# Substitutions in a nanobody against a C2H2-type domain-containing protein

The target is a C2H2-type domain-containing protein from Nitrosopumilaceae.

Target sequence: MITVDCTNAPVIKDQMLIHVADKLGALPILKSEKFILTNPDDSKSINKSDVLHAISDFLKSVNLQEDFQIIPKGDNIKIEPLDVKDMKERLENITVKKKELFFECAHCGFITQYETELKSHKLIHYI

Starting nanobody, with both chains numbered sequentially: DVQLQASGGGSVQAGGSLRLSCVASQNISDFFPMGWYRQVPGSQRERVALIQFDSTKSAGSVEGRFTISRDNAKNSIYLQMNNLKPEDSAVYYCRADYEDTYWGQGTQVTVSS

The two are predicted to dock like this:
């Protein structure tokens, strides 16, 4: 699994998660200051290089590629702003195109933006 | 473990040009965040230029005069410095962030009026 630490970039965390998980077919776990990417197939791992390229592509798509560094350290990738003082105001004005999709488990009301996560979740209900 | 070796410094008159090189001890890829920093005695190191993937950013004081580039086949980054000014005189360091932060040994640039 790969962890993407957004402690210093919280405003882009959710949209970045959607982009990266969708591009890689990864199973995401959303946390308050980070997200975790896993493979739906337990026998396979997530490729770190593919995660890094997907993050770079996201930043380009929202014109933030010059505002953040992507710092890989093992299975942890940290997103660091290059100029913190003006970043909050600028990011509040950003418009990010995102897929307005959510997937809901009809059995328990579990909600996710990721189809692969819902599929894996639904398996717990067939016992 | 990455070792960085910076070179290409020297003495030049104002208006001149220099090209700095930084060679990494292992294969670097375009996701490797790298950059050039400079330090004047009595001051802290300041960021001059950064590169990651195909994205670059230069400090405002050198914008339009300095260009950072990368050649992954040679495991190297470069700083093309044009229209040099006396205030550009400093020790220039390359930096890489991969698993840890690594600094080169620095190369002196001296610009005389």
């Amino acid at each position: 699994m790969i962890t993407v630490d957004c402690t210093n970039a919280p405003v882009i965390k959710d949209q970045m998660l959607i982009h990266v998980a969708d591009k890689l077919g990864a199973l995401p776990i959303l946390k308050s200051e980070k997200f975790i990417l896993t493979n739906p197939d337990d026998s396979k791992s997530i490729n770190k290089s593919d995660v890094l390229h997907a993050i770079s592509d996201f930043l380009k798509s929202v014109n933030l590629q010059e505002d953040f560094q992507i710092i890989p350290k093992g299975d942890n990738i940290k997103i660091e702003p290059l100029d913190v003082k003006d970043m909050k105001e600028r990011l509040e004005n950003i418009t990010v195109k995102k897929k307005e999709l959510f997937f809901e488990c009809a059995h328990c009301g579990f909600i996710t933006q990721y189809e692969t996560e819902l599929k894996s979740h639904k398996l717990i209900h067939y016992i | 473990d990455v070792q960085l070796q910076a070179s290409g410094g020297g003495s030049v008159q104002a208006g001149g040009s220099l090209r700095l090189s930084c060679v990494a001890s292992q294969n670097i890829s375009d996701f490797f965040p790298m950059g050039w920093y400079r330090q004047v005695p009595g001051s802290q190191r300041e960021r001059v230029a950064l590169i990651q993937f195909d994205s670059t950013k230069s400090a405002g004081s050198v914008e339009g005069r300095f260009t950072i580039s990368r050649d992954n086949a040679k495991n190297s980054i470069y700083l093309q410095m044009n229209n040099l000014k006396p205030e550009d005189s400093a020790v220039y360091y390359c930096r890489a962030d991969y698993e840890d932060t690594y600094w080169g040994q620095g190369t002196q640039v001296t610009v005389s009026s």

All structures and binding effects are computational predictions, and none is measured experimentally.

1. The E99D variant is predicted to be strongly destabilizing for binding. In the starting design, CDR3 residue E99 forms a salt bridge with target K48, lies against K73 and hydrogen-bonds to the G74 backbone. Aspartate keeps the charge with less reach, but the variant has no reliable pose to show which contacts suffer.

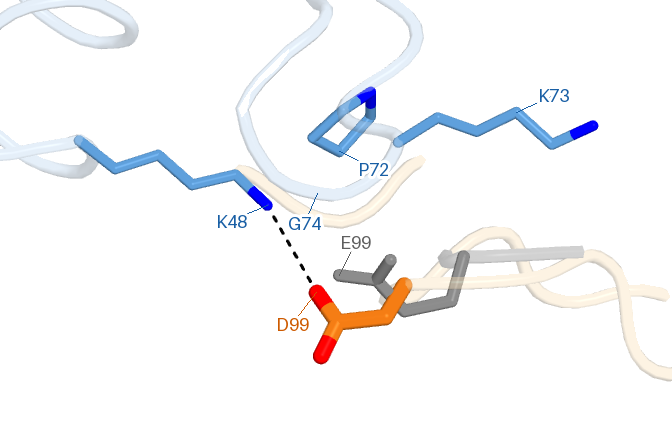
E99D beside target K48, P72, K73 and G74, with the old side chain gray, the new one orange and target residues blue. Each close-up shows one of several predicted models, with close polar atoms joined by dashes; some don't hold up in repeat predictions, and the text doesn't count them.

2. F31S/D54N is predicted to make the nanobody bind much worse. It removes the CDR1 ring that rests on target L52 and P72, and the CDR2 charge that pairs with target K60. No dependable pose results, and the two substitutions cannot be judged separately.

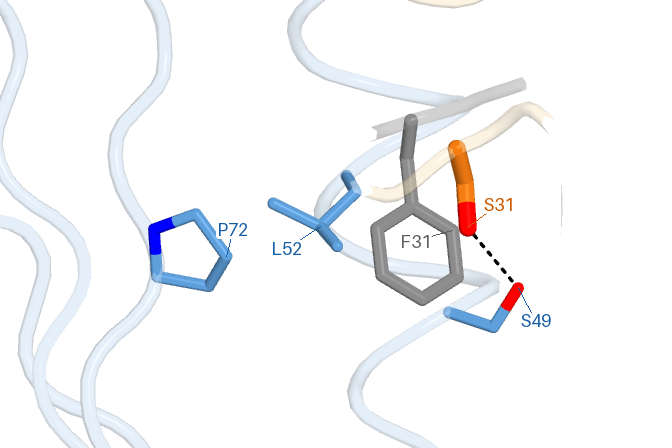
F31S with target S49, L52 and P72.

3. The S58Y variant's predicted affinity decreases sharply. S58, in CDR2, has no stable target contact, and the variant cannot be placed with confidence. The bulky ring may disturb the loop, but the contacts do not explain the result.

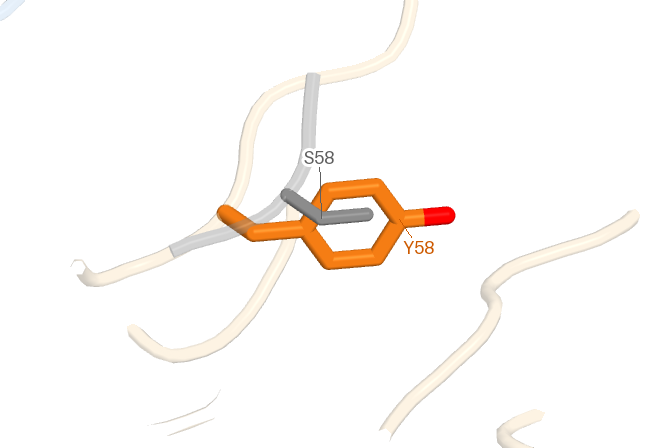
S58Y, with no target residue close enough to draw.

4. After D97E, predicted binding is reduced. D97, in CDR3, only grazes target I71 and P72. Glutamate extends the same charge by one methylene, but the modelled complex is too uncertain to show where it goes.

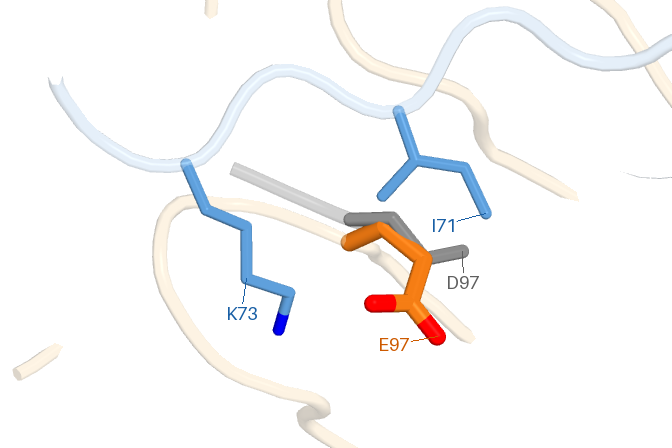
D97E with target I71 and K73.

5. With D30E introduced, predicted affinity falls. D30, in CDR1, makes only marginal contact with target H53. The longer acid yields no trustworthy pose, so the cause is unclear, and the starting design remains the best so far.

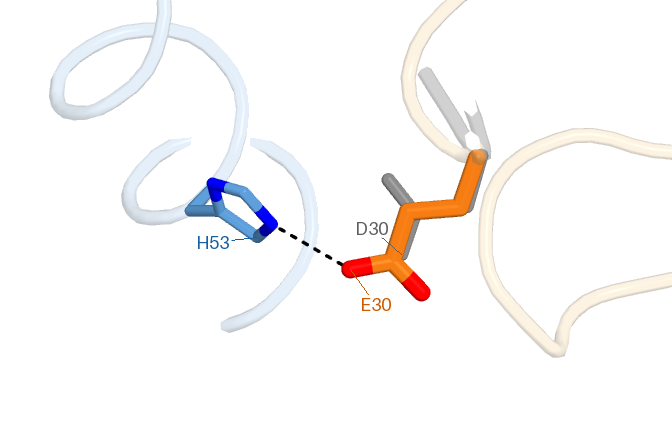
D30E with target H53.

6. Carrying F31E/D97E, the nanobody is predicted to bind better than the starting design. E31 gives up the phenylalanine's contact with target P72, but still lies against L52 and adds a hydrogen bond to S49. E97 forms a salt bridge with target K73, which the shorter aspartate did not. Since D97E alone was unfavorable, the gain appears to need F31E, though whether F31E suffices is untested. Both are carried forward.

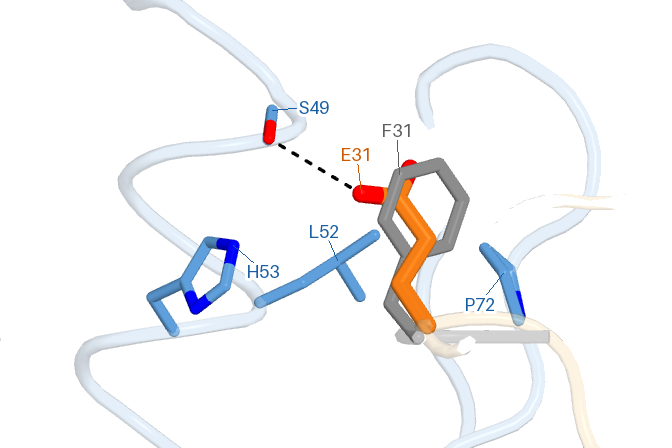
F31E with target S49, L52, H53 and P72.

7. E99D, now made alongside E31 and E97, is predicted to be stabilizing for binding. D99 keeps the salt bridge to target K48 and the hydrogen bond to the G74 backbone, and trades contact with K73 for a backbone-to-backbone hydrogen bond with P72. Binder P33 also replaces F32 against target P72. The contrast with variant 1 suggests that the shorter acid suits this site only once E31, E97 or both are present. D99 is retained.

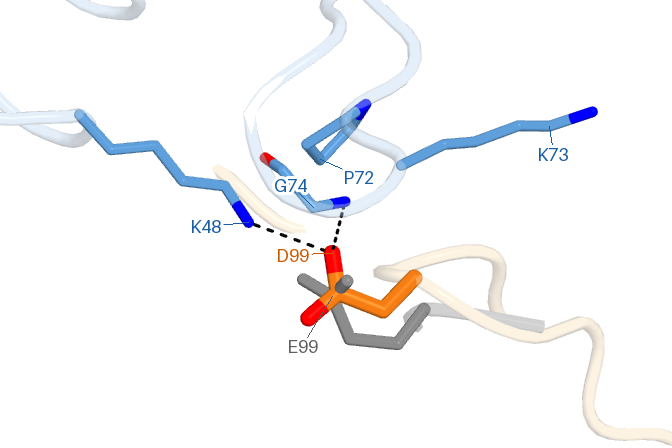
E99D with target K48, P72, K73 and G74.

8. T56A is predicted to make the nanobody bind worse than the best design so far. Both threonine and alanine at this CDR2 position merely brush target E66. Binder S55 gains a hydrogen bond to the target Q65 backbone, while binder K57 loses contact with target L82. The branched threonine may therefore matter by shaping the loop.

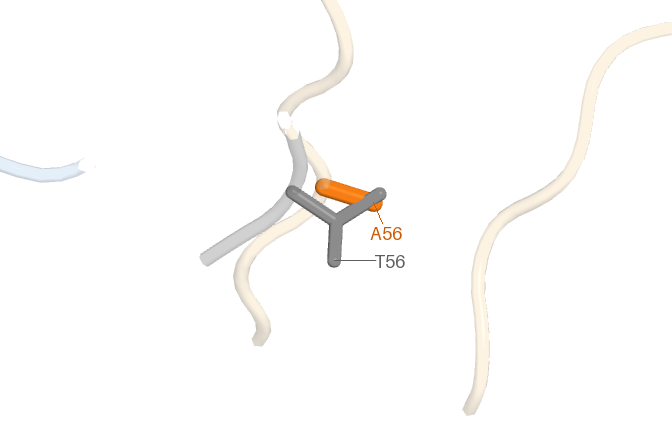
T56A, with no target residue near enough to show.

9. The M34L variant's predicted affinity increases. Neither side chain at this CDR1 position contacts the target consistently, but binder E31 now also rests against target H53. The effect is probably indirect, with the less flexible leucine helping to position the loop. L34 is carried forward.

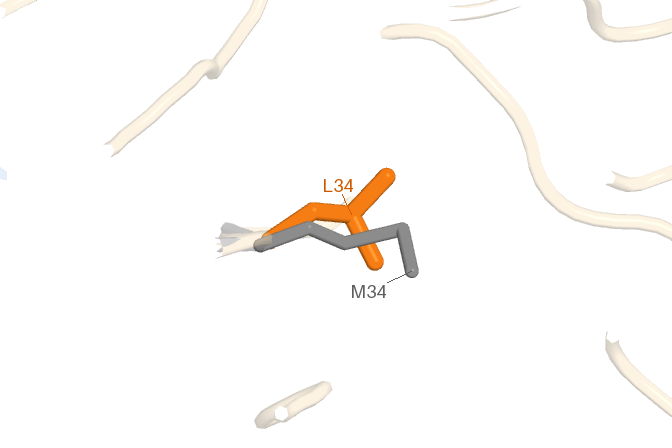
M34L, with no target residue within drawing range.

10. After S55T, predicted binding is essentially unchanged. S55, in CDR2, lies against target Q65, and threonine, with its extra methyl group, also touches E66. The added contact brings no evident benefit, and serine stays.

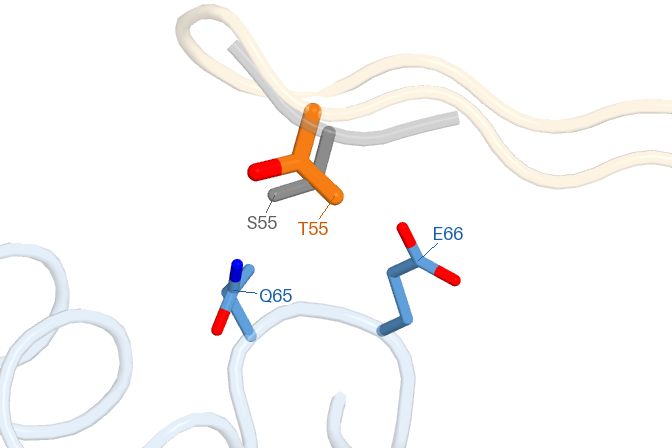
S55T with target Q65 and E66.

11. With F53S introduced, predicted affinity falls steeply. The ring of F53, in CDR2, covers target L52, H53 and S56 on a helix and I70 on a strand. A small, polar serine cannot fill that space, which probably explains why the variant finds no reliable pose.

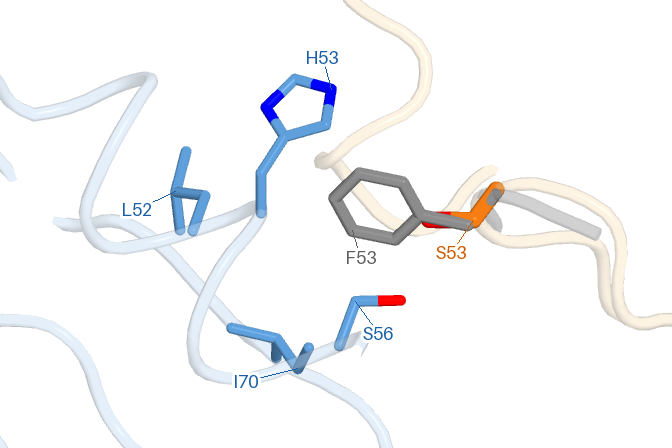
F53S laid onto the earlier design's pose, with target L52, H53, S56 and I70.

12. Carrying L50T, the nanobody is predicted to bind about as well as the best design so far. L50, in CDR2, makes a hydrophobic contact with target L82, whereas threonine only skims Q69 and L82. This leucine pairing seems to contribute little, but with no gain from the change, L50 remains.

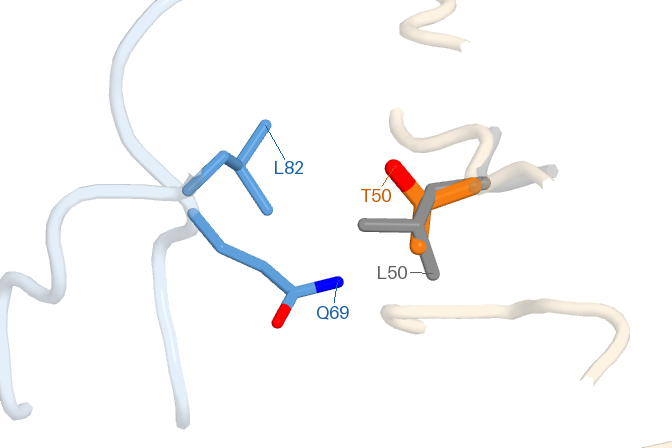
L50T with target Q69 and L82.

13. The P33M variant is predicted to be destabilizing for binding. P33, in CDR1, sits against target Q69 and P72, and methionine keeps only Q69. Binder D99 gains a backbone hydrogen bond to target K73, but binder R47 and E97 lose close packing with target L82 and K73, respectively. The compact, rigid proline plausibly seats the nanobody better than a long, flexible side chain.

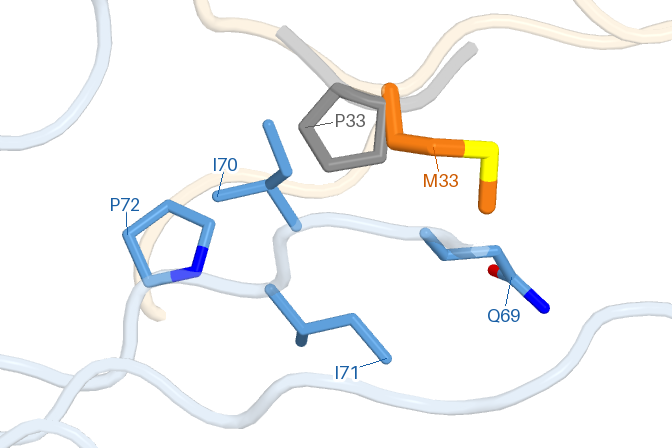
P33M with target Q69, I70, I71 and P72.

14. Q52V is predicted to make the nanobody bind much worse. Q52, in CDR2, lies against target I70 and hydrogen-bonds to its backbone. Valine is shorter and has no polar group to offer this strand, a likely reason why no convincing pose emerges.

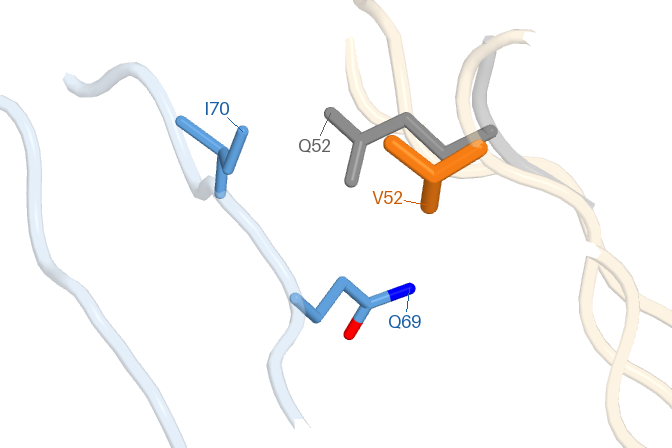
Q52V laid onto the earlier design's pose, with target Q69 and I70.

15. The D30E/S55T variant's predicted affinity is maintained. Binder D30 has no lasting target contact in this background, whereas E30 hydrogen-bonds to target H53, and T55 again touches target Q65 and E66. D30E is tolerated here, unlike in variant 5, but the extra contacts give no net gain and neither substitution is kept.

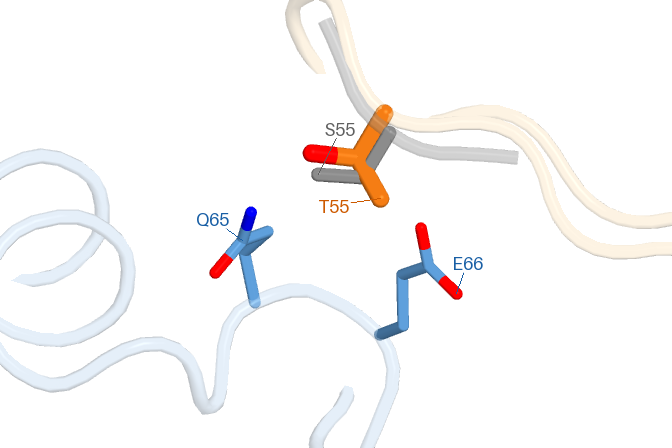
S55T with target Q65 and E66.

16. After S55T/S58Y, predicted binding is reduced. T55 touches target Q65 and E66 as before, and Y58, like serine, makes no consistent target contact. Binder R47, E97 and Y98 lose packing with target L82, K73 and L52, respectively. Because S55T alone is neutral and S58Y was unfavorable in variant 3, tyrosine is the likelier cause, perhaps by shifting how the nanobody sits.

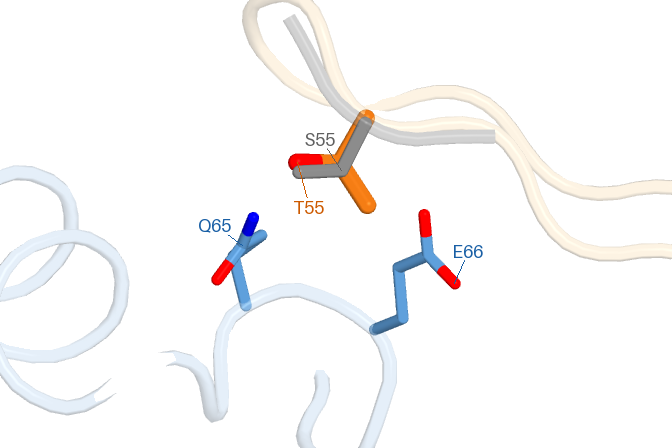
S55T beside target Q65 and E66.

17. With E97Q introduced, predicted affinity falls sharply. Binder E97 lies against target I71 and K73 and forms a salt bridge with the latter, while glutamine, similar in size but uncharged, keeps only I71. Binder E31, R47 and Y98 also lose packing with target H53, L82 and K48, respectively. The charge pair thus appears to steady the wider interface.

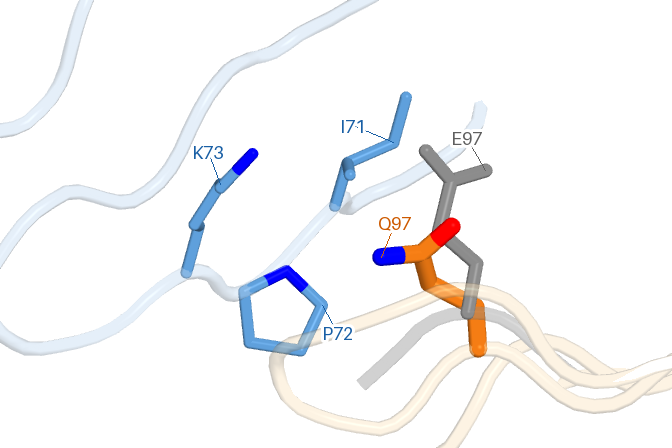
E97Q with target I71, P72 and K73.

The best design overall is variant 9, which carries F31E/M34L/D97E/E99D. It is predicted to bind far better than the starting design, and its interface is modelled with confidence.

Final sequence: DVQLQASGGGSVQAGGSLRLSCVASQNISDEFPLGWYRQVPGSQRERVALIQFDSTKSAGSVEGRFTISRDNAKNSIYLQMNNLKPEDSAVYYCRAEYDDTYWGQGTQVTVSS

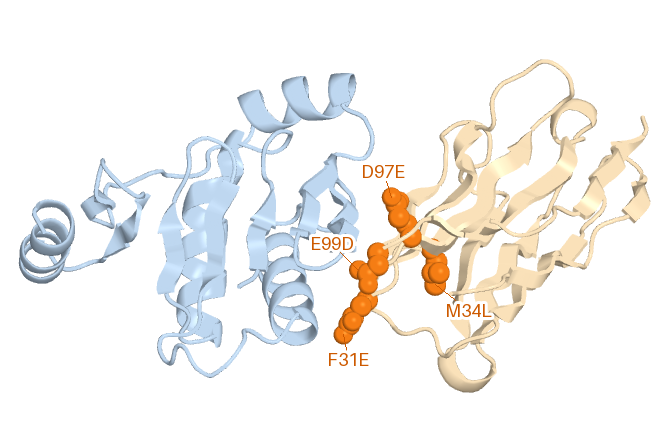
The final complex, with the target pale blue, the binder pale orange and side chains that differ from the start as orange spheres.

Against this target, the predictions favor acidic side chains facing its lysines: binder E97 with K73, D99 with K48 and, though never tested alone, D54 with K60. They also favor a large aromatic residue at binder position 53, covering target L52, H53, S56 and I70, and a glutamine at position 52 that hydrogen-bonds to the target I70 backbone. In CDR1, the preferred arrangement has E31 against target S49, L52 and H53, P33 against Q69 and P72, and leucine at position 34 in an apparently supporting role. Binder Y98 adds contact with target K48, L52 and P72, and binder R47, L50 and K57 meet target L82.

Threonine is tolerated at binder positions 50 and 55, without predicted benefit. The predictions argue against neutralizing E97, shrinking F53 or T56, replacing Q52 with valine, and introducing methionine at 33 or tyrosine at 58. The preferred length of the CDR3 acids depends on context: E97 is favored only in designs that also carry E31, and D99 only alongside both.